Target, a bacterial nucleoside diphosphate kinase regulator: MASATTKNRKPAISLTRSDSERLWRLAESCATRNPDVAEVLFAELERARVVDDARVSGGVVRMGSTLRYTSDLGEDRRVTLVFPGEADIAAGKVSILTPIGAALIGLSAGQSIDWTGRDGRTHRLTVQSVEAPAPEASTPSSENLRTAS

Starting design, a 93-residue minibinder: NYILDKFSKILKERLKELFKLMASPISDPDKLERILNSYEREAKEIFKELEAMAGSLSSSEQTYRKRVEAKARIVQYPIKHLRKRIREYRASQ

In silico complex, binder last:
């Protein structure tokens, strides 16, 4: 409520086709038990631009990206954006359903977004760097030890 | 509360149907458009009835009513998405 203010609305985000499909399914799964949460996600998905997976820039925060952000409060954090079942605060894995996860998706390195906290004060978050998600499954390197089933 | 349970069930079923339609290719856009208009009208009518009953509900029932109202609002998003797909389908014909 108090975070809905005048300027610095997030622009329409860009999503890969695969991420768009997965996020629509996530929103559906939330719709029955958490319709207010689902409504936020649906609104972002409805206005998002969907691009082919091969055409997405490696510098754009997407599902699975690891990024560093700073804030005007002095925060400097490295996080990985994940789906809810993969969240792990100790490992820096932040769910897309959290306010910070939803704010970061679609931003590029060098971009900032203003974010209004519960205290009514606006804080500026700046994305400093973005690492694309690691390739998976088809390469039996370090990923094989964690995702093999 | 029988009325809130009834509306919640209807809206849940419509969301399921809408997501099935989203997963399917378009074969008859005019029929799909009529279905979307019907579901939209139904959700709007349910929302109006939920607002009208607000004054007669207990605190806990008000919380439940607001959650059912949110379901009625979120039905519009898959409808808007499918309407966009209909436009794209017609443009490609």
């Amino acid at each position: 409520m108090a975070s809905a203010t005048t300027k610095n609305r997030k622009p329409a985000i860009s999503l890969t086709r695969s991420d768009s499909e997965r996020l629509w399914r996530l929103a559906e799964s939330c719709a029955t038990r958490n319709p207010d949460v689902a409504e936020v996600l649906f609104a972002e998905l409805e206005r998002a631009r969907v691009v082919d997976d091969a055409r997405v820039s490696g510098g754009v925060v997407r599902m699975g990206s690891t990024l560093r952000y700073t804030s005007d409060l002095g925060e400097d954090r490295r996080v990985t954006l994940v789906f809810p079942g993969e969240a792990d605060i100790a490992a820096g894995k932040v769910s897309i359903l959290t306010p910070i996860g939803a704010a970061l998706i679609g931003l590029s390195a060098g971009q900032s977004i203003d974010w209004t906290g519960r205290d009514g004060r606006t804080h500026r978050l700046t994305v400093q760097s973005v690492e694309a998600p690691a390739p998976e499954a088809s390469t039996p390197s370090s990923e094989n030890l964690r995702t093999a089933s | 509360n029988y009325i809130l349970d009834k509306f919640s069930k209807i809206l849940k079923e419509r969301l399921k149907e809408l997501f099935k339609l989203m997963a399917s290719p378009i074969s008859d856009p005019d029929k799909l458009e009529r279905i979307l208009n019907s579901y939209e009208r139904e959700a709007k009518e349910i929302f109006k009835e939920l607002e009208a009953m607000a004054g007669s509900l207990s605190s806990s029932e008000q919380t439940y009513r607001k959650r059912v109202e949110a379901k009625a609002r979120i039905v519009q998003y898959p409808i808007k998405h499918l309407r966009k797909r209909i436009r794209e389908y017609r443009a490609s014909q």

The site is a largely helical stretch of the target, where W24, A31, P35 and F42 offer nonpolar surface among the acidic E21, E28, D36, E39 and E46. The binder meets it with helices 1 and 3. All structures and binding outcomes here are computed, not measured. Each mutant is compared with the parent, the best design up to that point.

Taken together, P78S and K80Y in helix 3 appear to disfavor binding strongly in the prediction. In the parent, P78 grazes target W24 and K80 rests against target E46. The mutant cannot be placed reliably, so its contacts offer no explanation. Removing a positive charge beside a glutamate may contribute, but neither substitution is isolated.

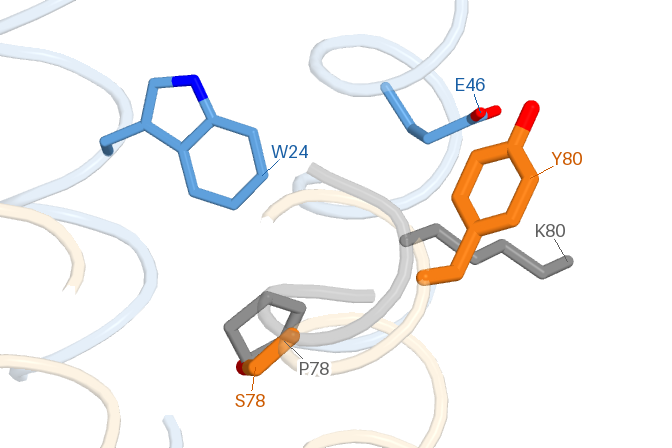
K80Y and P78S, overlaid on the parent's pose near target W24 and E46, with old side chains gray, new ones orange and target residues blue. These views use one predicted model apiece and draw its polar contacts as dashes; only those that persist from model to model count as bonds in the text.

The I74T/Y77F mutant, modelled with the target, is seemingly a weaker binder. On helix 3, I74 spans target A31, P35, E39 and F42, whereas the smaller, polar threonine reaches only E39 and F42. F77 keeps the tyrosine's contacts with target E39, F42 and A43 but loses E46. Poorer coverage of nonpolar surface is a plausible cause.

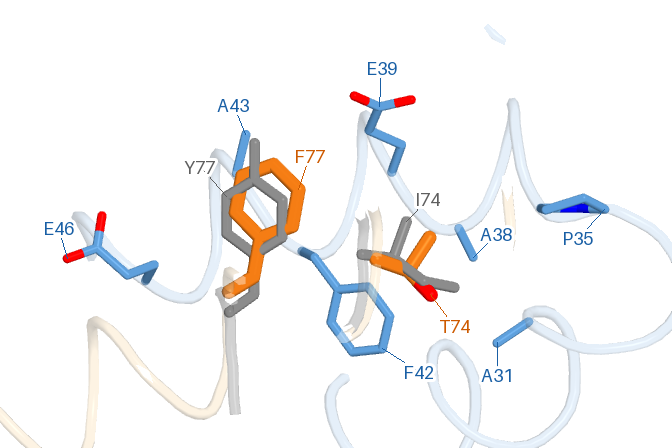
Y77F and I74T with target A31, P35, E39, F42, A43 and E46.

Binding-wise, the R67I/P78A mutant is predicted to be impaired. Isoleucine retains R67's contact with target P35 but cannot make its hydrogen bond to the backbone of target R33. A78, like the proline, only brushes target W24. Neither helix 3 substitution adds a contact, and the decline cannot be assigned to either.

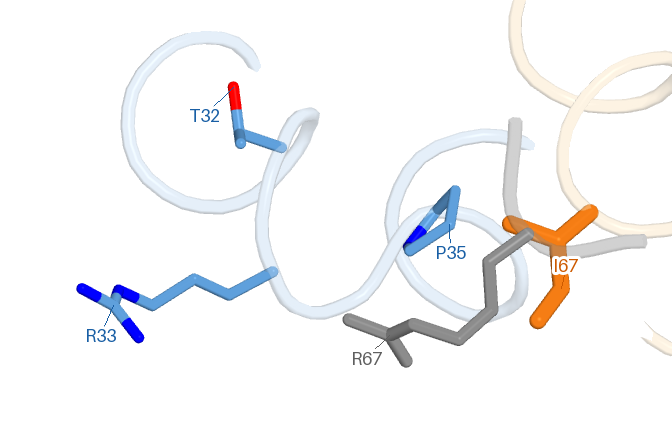
R67I with target T32, R33 and P35.

Adding P78V to the binder is expected to make binding tighter. Where proline skims target W24, valine sits against target F42. Binder F19, A70 and I74 also gain contacts with target A31, E39 and A38, respectively. A branched nonpolar side chain suits the aromatic ring, and removing a proline may let helix 3 seat more closely. This mutant becomes the parent.

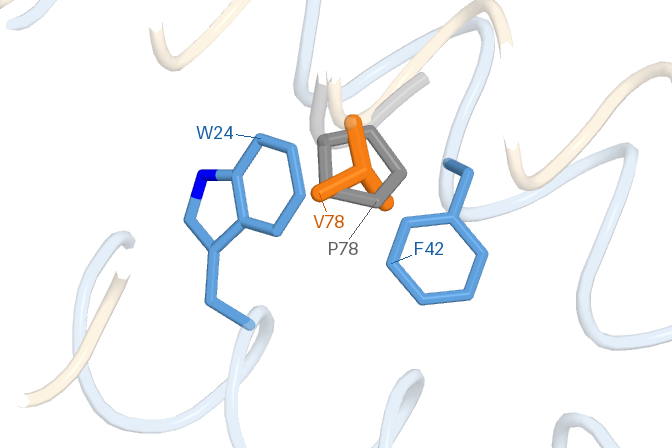
P78V with target W24 and F42.

As a pair, M22R and R67S appear to favor binding in the model. On helix 1, R22 preserves the methionine's contact with target W24 and adds salt bridges to target E21 and E28. S67 gives up the arginine's hydrogen bond to target R33 and a salt bridge to target D36 present in this parent, and lies only loosely near target P35 and D36. The new salt bridges are the likelier source of the gain, although the substitutions are not separated. Both are carried forward.

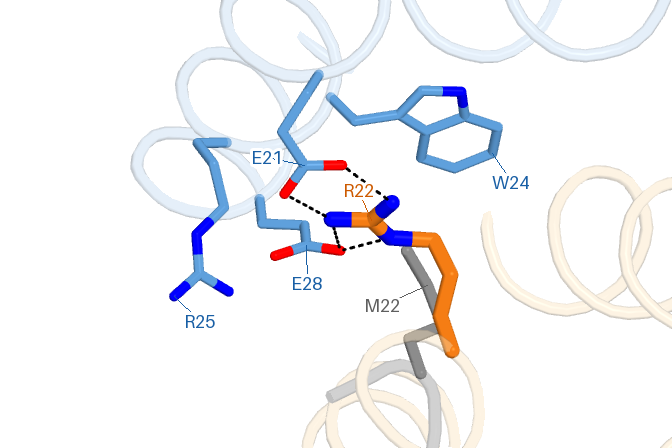
M22R with target E21, W24, R25 and E28.

The A70M/K84R mutant is seemingly no different as a binder when modelled with the target. M70 keeps the alanine's contact with target P35 and exchanges E39 for D36. R84 repeats the lysine's hydrogen bond to the backbone of target E46. Binder K71 and I74 lose contact with target P35 and A31, respectively, without evident net cost. The parent is retained.

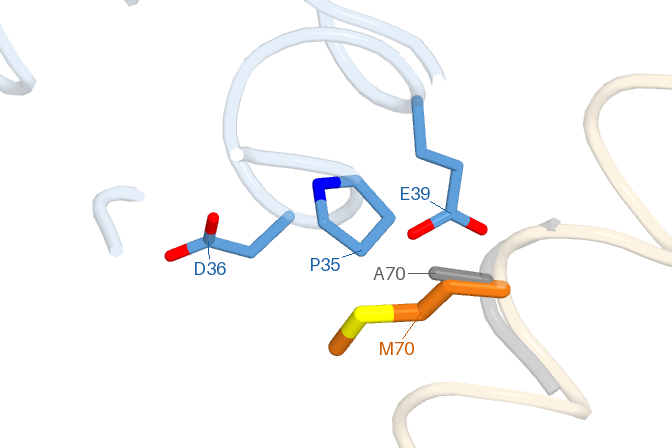
A70M with target P35, D36 and E39.

Predicted binding of the A70S mutant is essentially unchanged. Serine keeps the contacts with target P35 and E39 and adds hydrogen bonds to target D36 and E39. These may do little more than replace bonds that the polar groups would otherwise make with water. A70 stays.

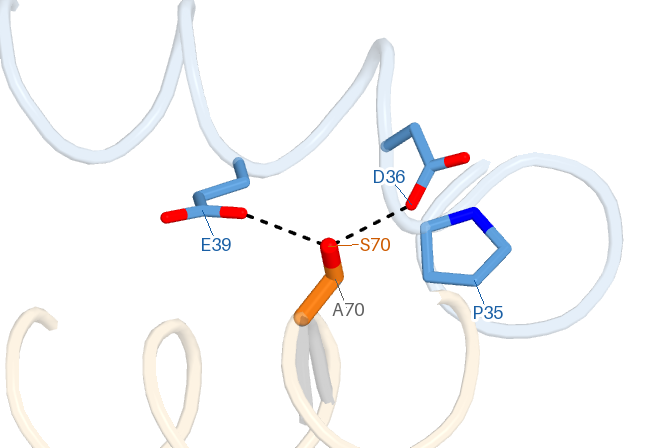
A70S with target P35, D36 and E39.

Adding R73W and K84N to helix 3 is expected to make binding much weaker. W73 still touches target E39 but cannot form the arginine's salt bridge. N84 has no persistent contact, so the hydrogen bond to the target E46 backbone is lost. The pair removes two positive charges facing an acidic surface and introduces a bulky ring, and either effect could contribute.

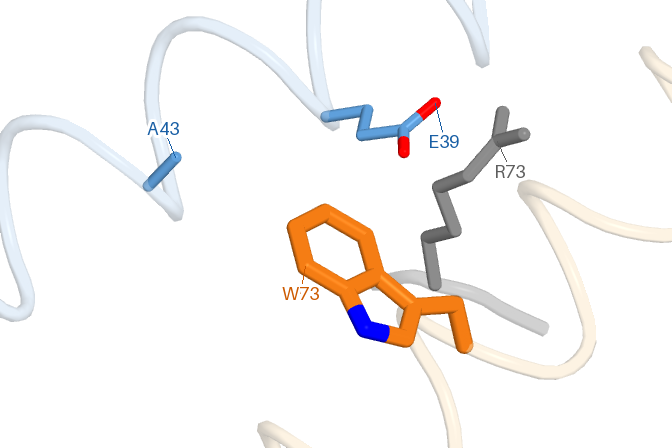
R73W with target E39 and A43.

In combination, F19E and A70Y appear binding-neutral in the prediction. On helix 1, F19 covers target E28, A31 and F42, while E19 touches only E28, bringing two negative charges together. Y70 adds target D36 to the alanine's contacts, and binder R73 loses its salt bridge to target E39. The contacts do not explain this tolerance, though the tyrosine may offset some loss. Neither substitution is kept.

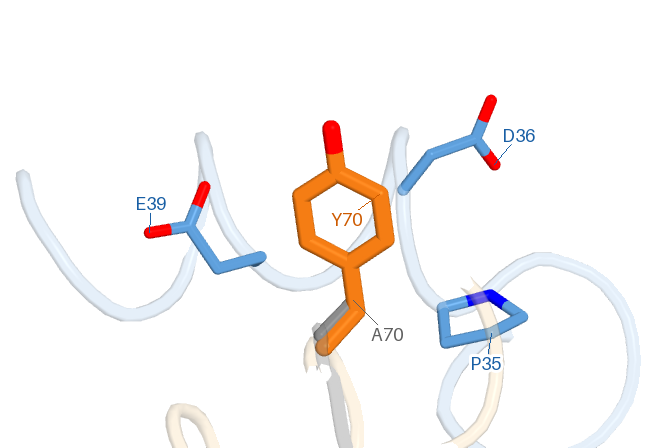
A70Y with target P35, D36 and E39.

Modelled in the complex, the Y77V mutant binds about as well as the parent. Valine maintains the contacts with target F42 and E46 but not A43, and binder I74 loses target A31. An aromatic ring thus seems unnecessary here, which points toward I74T as the more costly half of the earlier I74T/Y77F pair. Y77 is retained.

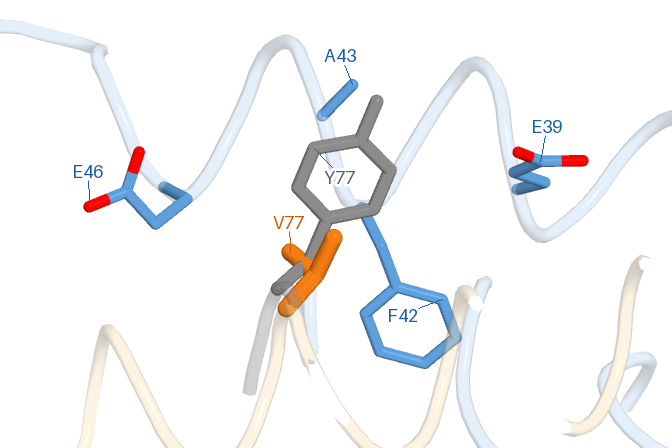
Y77V with target E39, F42, A43 and E46.

For binding, the K84H mutant is computed to be on a par with the parent. Histidine makes no lasting contact, and the lysine's hydrogen bond to the target E46 backbone disappears. That bond seems dispensable, making R73W the stronger suspect in the R73W/K84N mutant. The parent stands.

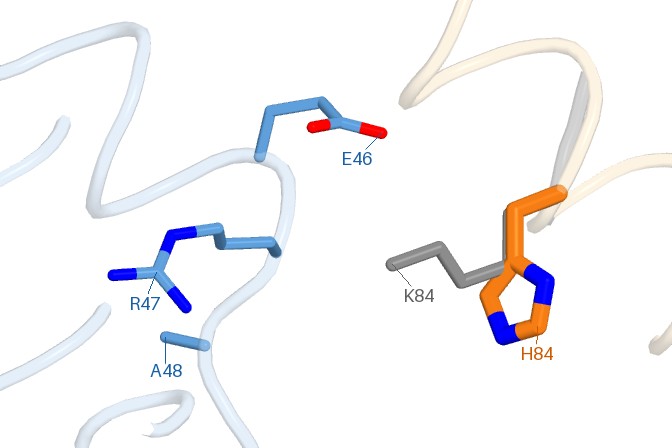
K84H with target E46, R47 and A48.

Introducing K12D into helix 1 is expected to make little difference to binding. Aspartate touches target T32 just as lysine does, while binder I74 loses target A31. Charge reversal is presumably tolerated because the partner is uncharged. The substitution is not adopted.

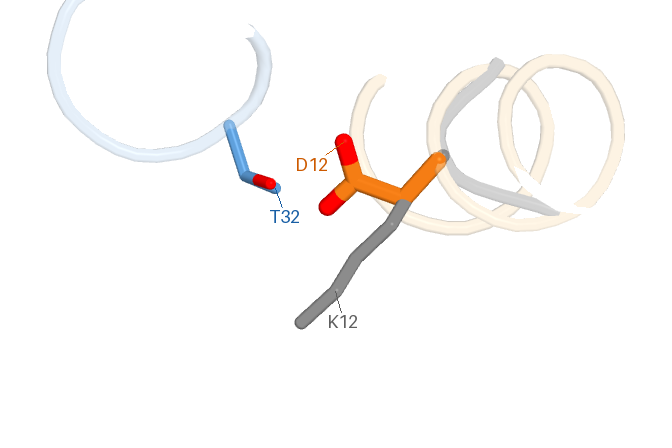
K12D with target T32.

Together, F19R and H81A appear to disfavor modelled binding sharply. R19 touches target E28 but abandons A31 and F42, and binder I74 also loses A31. A81 still meets target W24, with a far smaller side chain than histidine. Because the tolerated F19E mutant loses the same position 19 contacts, suspicion falls on reduced coverage of W24 or on a poor fit specific to arginine.

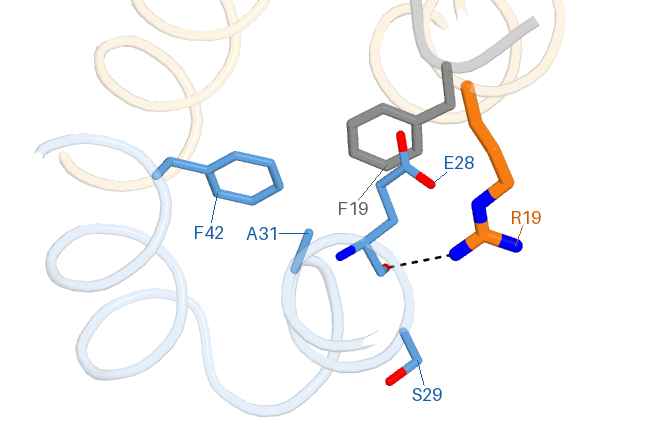
F19R with target E28, S29, A31 and F42.

The R22N mutant is seemingly a weaker binder in the modelled complex. The short, neutral asparagine loses the salt bridges to target E21 and E28 and makes only glancing contact with W24 and E28. This single substitution shows that R22 contributes, probably through both its charge and its reach.

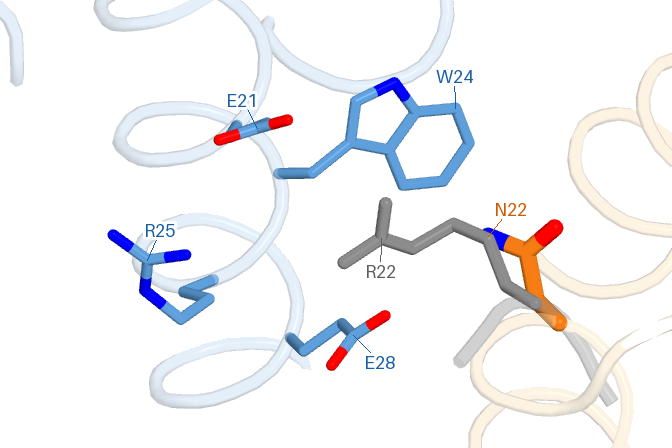
R22N with target E21, W24, R25 and E28.

Binding of the R22M/A70N mutant is predicted to be severely impaired. M22 keeps target W24 but forfeits both salt bridges. N70 hydrogen-bonds to target D36 and touches E39, but leaves P35. Binder Y77 gains a hydrogen bond to target E39 as binder R73 loses its salt bridge there. The result fits a need for positive charge at position 22, although A70N may share the responsibility.

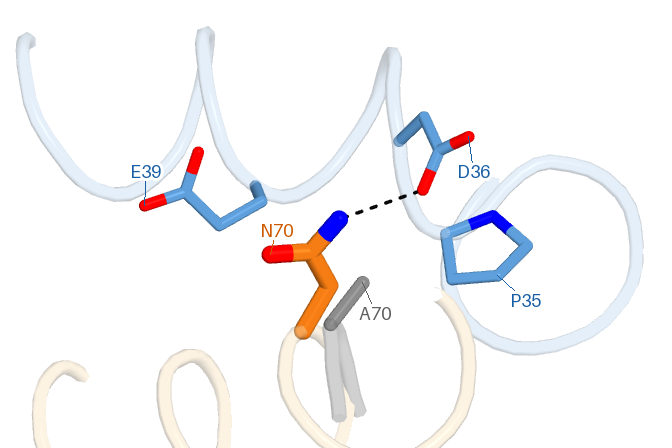
A70N with target P35, D36 and E39.

Adding R22E and A70K is expected to weaken binding greatly. The model finds no dependable arrangement for the complex, so the new contacts are unknown. Binder E22 would probably be repelled by target E21 and E28, which pair with the arginine. The effect of lysine at position 70, where alanine touches target P35 and E39, cannot be separated out.

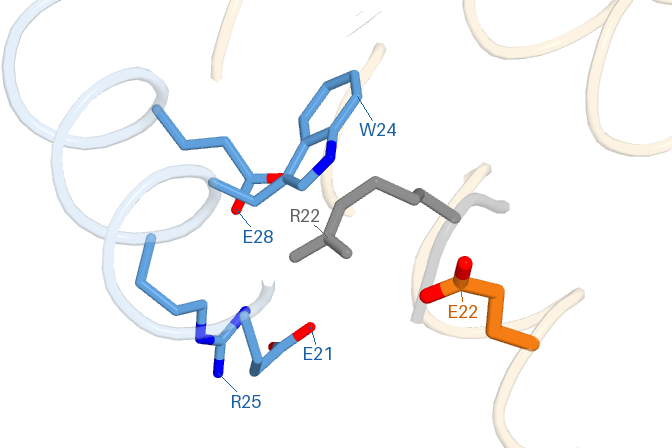
R22E, overlaid on the parent's pose, with target E21, W24, R25 and E28.

The best design overall carries M22R, R67S and P78V. It is predicted to bind far better than the starting design, and its interface is modelled with confidence.

Final design: NYILDKFSKILKERLKELFKLRASPISDPDKLERILNSYEREAKEIFKELEAMAGSLSSSEQTYRKSVEAKARIVQYVIKHLRKRIREYRASQ

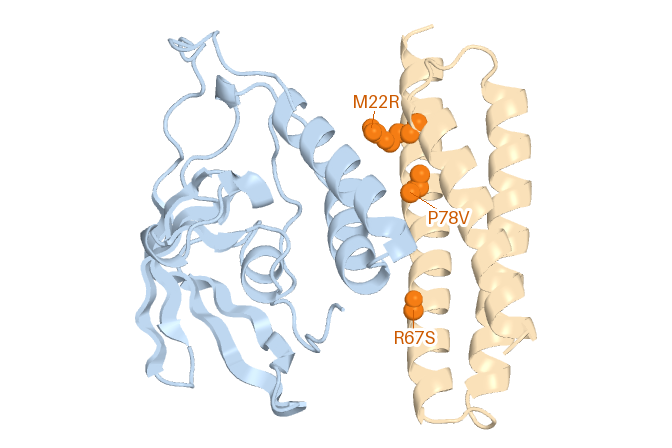
The final complex, with the target pale blue, the binder pale orange and side chains that differ from the start shown as orange spheres.

The predictions favor a binder that covers this target's nonpolar patch and presents positive charge to the nearby glutamates. The clearest preferences, each supported by a single substitution, are valine over proline at binder position 78, against target F42, and a long, positive side chain at position 22, where arginine lies along target W24 and pairs with E21 and E28. Paired substitutions more tentatively support a branched nonpolar residue at 74, arginine at 73 opposite target E39, lysine at 80 opposite target E46, and histidine at 81 against target W24.

Binder positions 12, 77 and 84 accept quite different side chains, as does 70, where extra hydrogen bonds bring no predicted gain. Position 67 can be as small as serine alongside R22, and the role of F19 remains unresolved. The predictions argue most firmly against a neutral or acidic residue at 22. With less certainty, they disfavor a small polar residue at 74, a bulky aromatic at 73, and the combinations P78S/K80Y, R67I/P78A and F19R/H81A.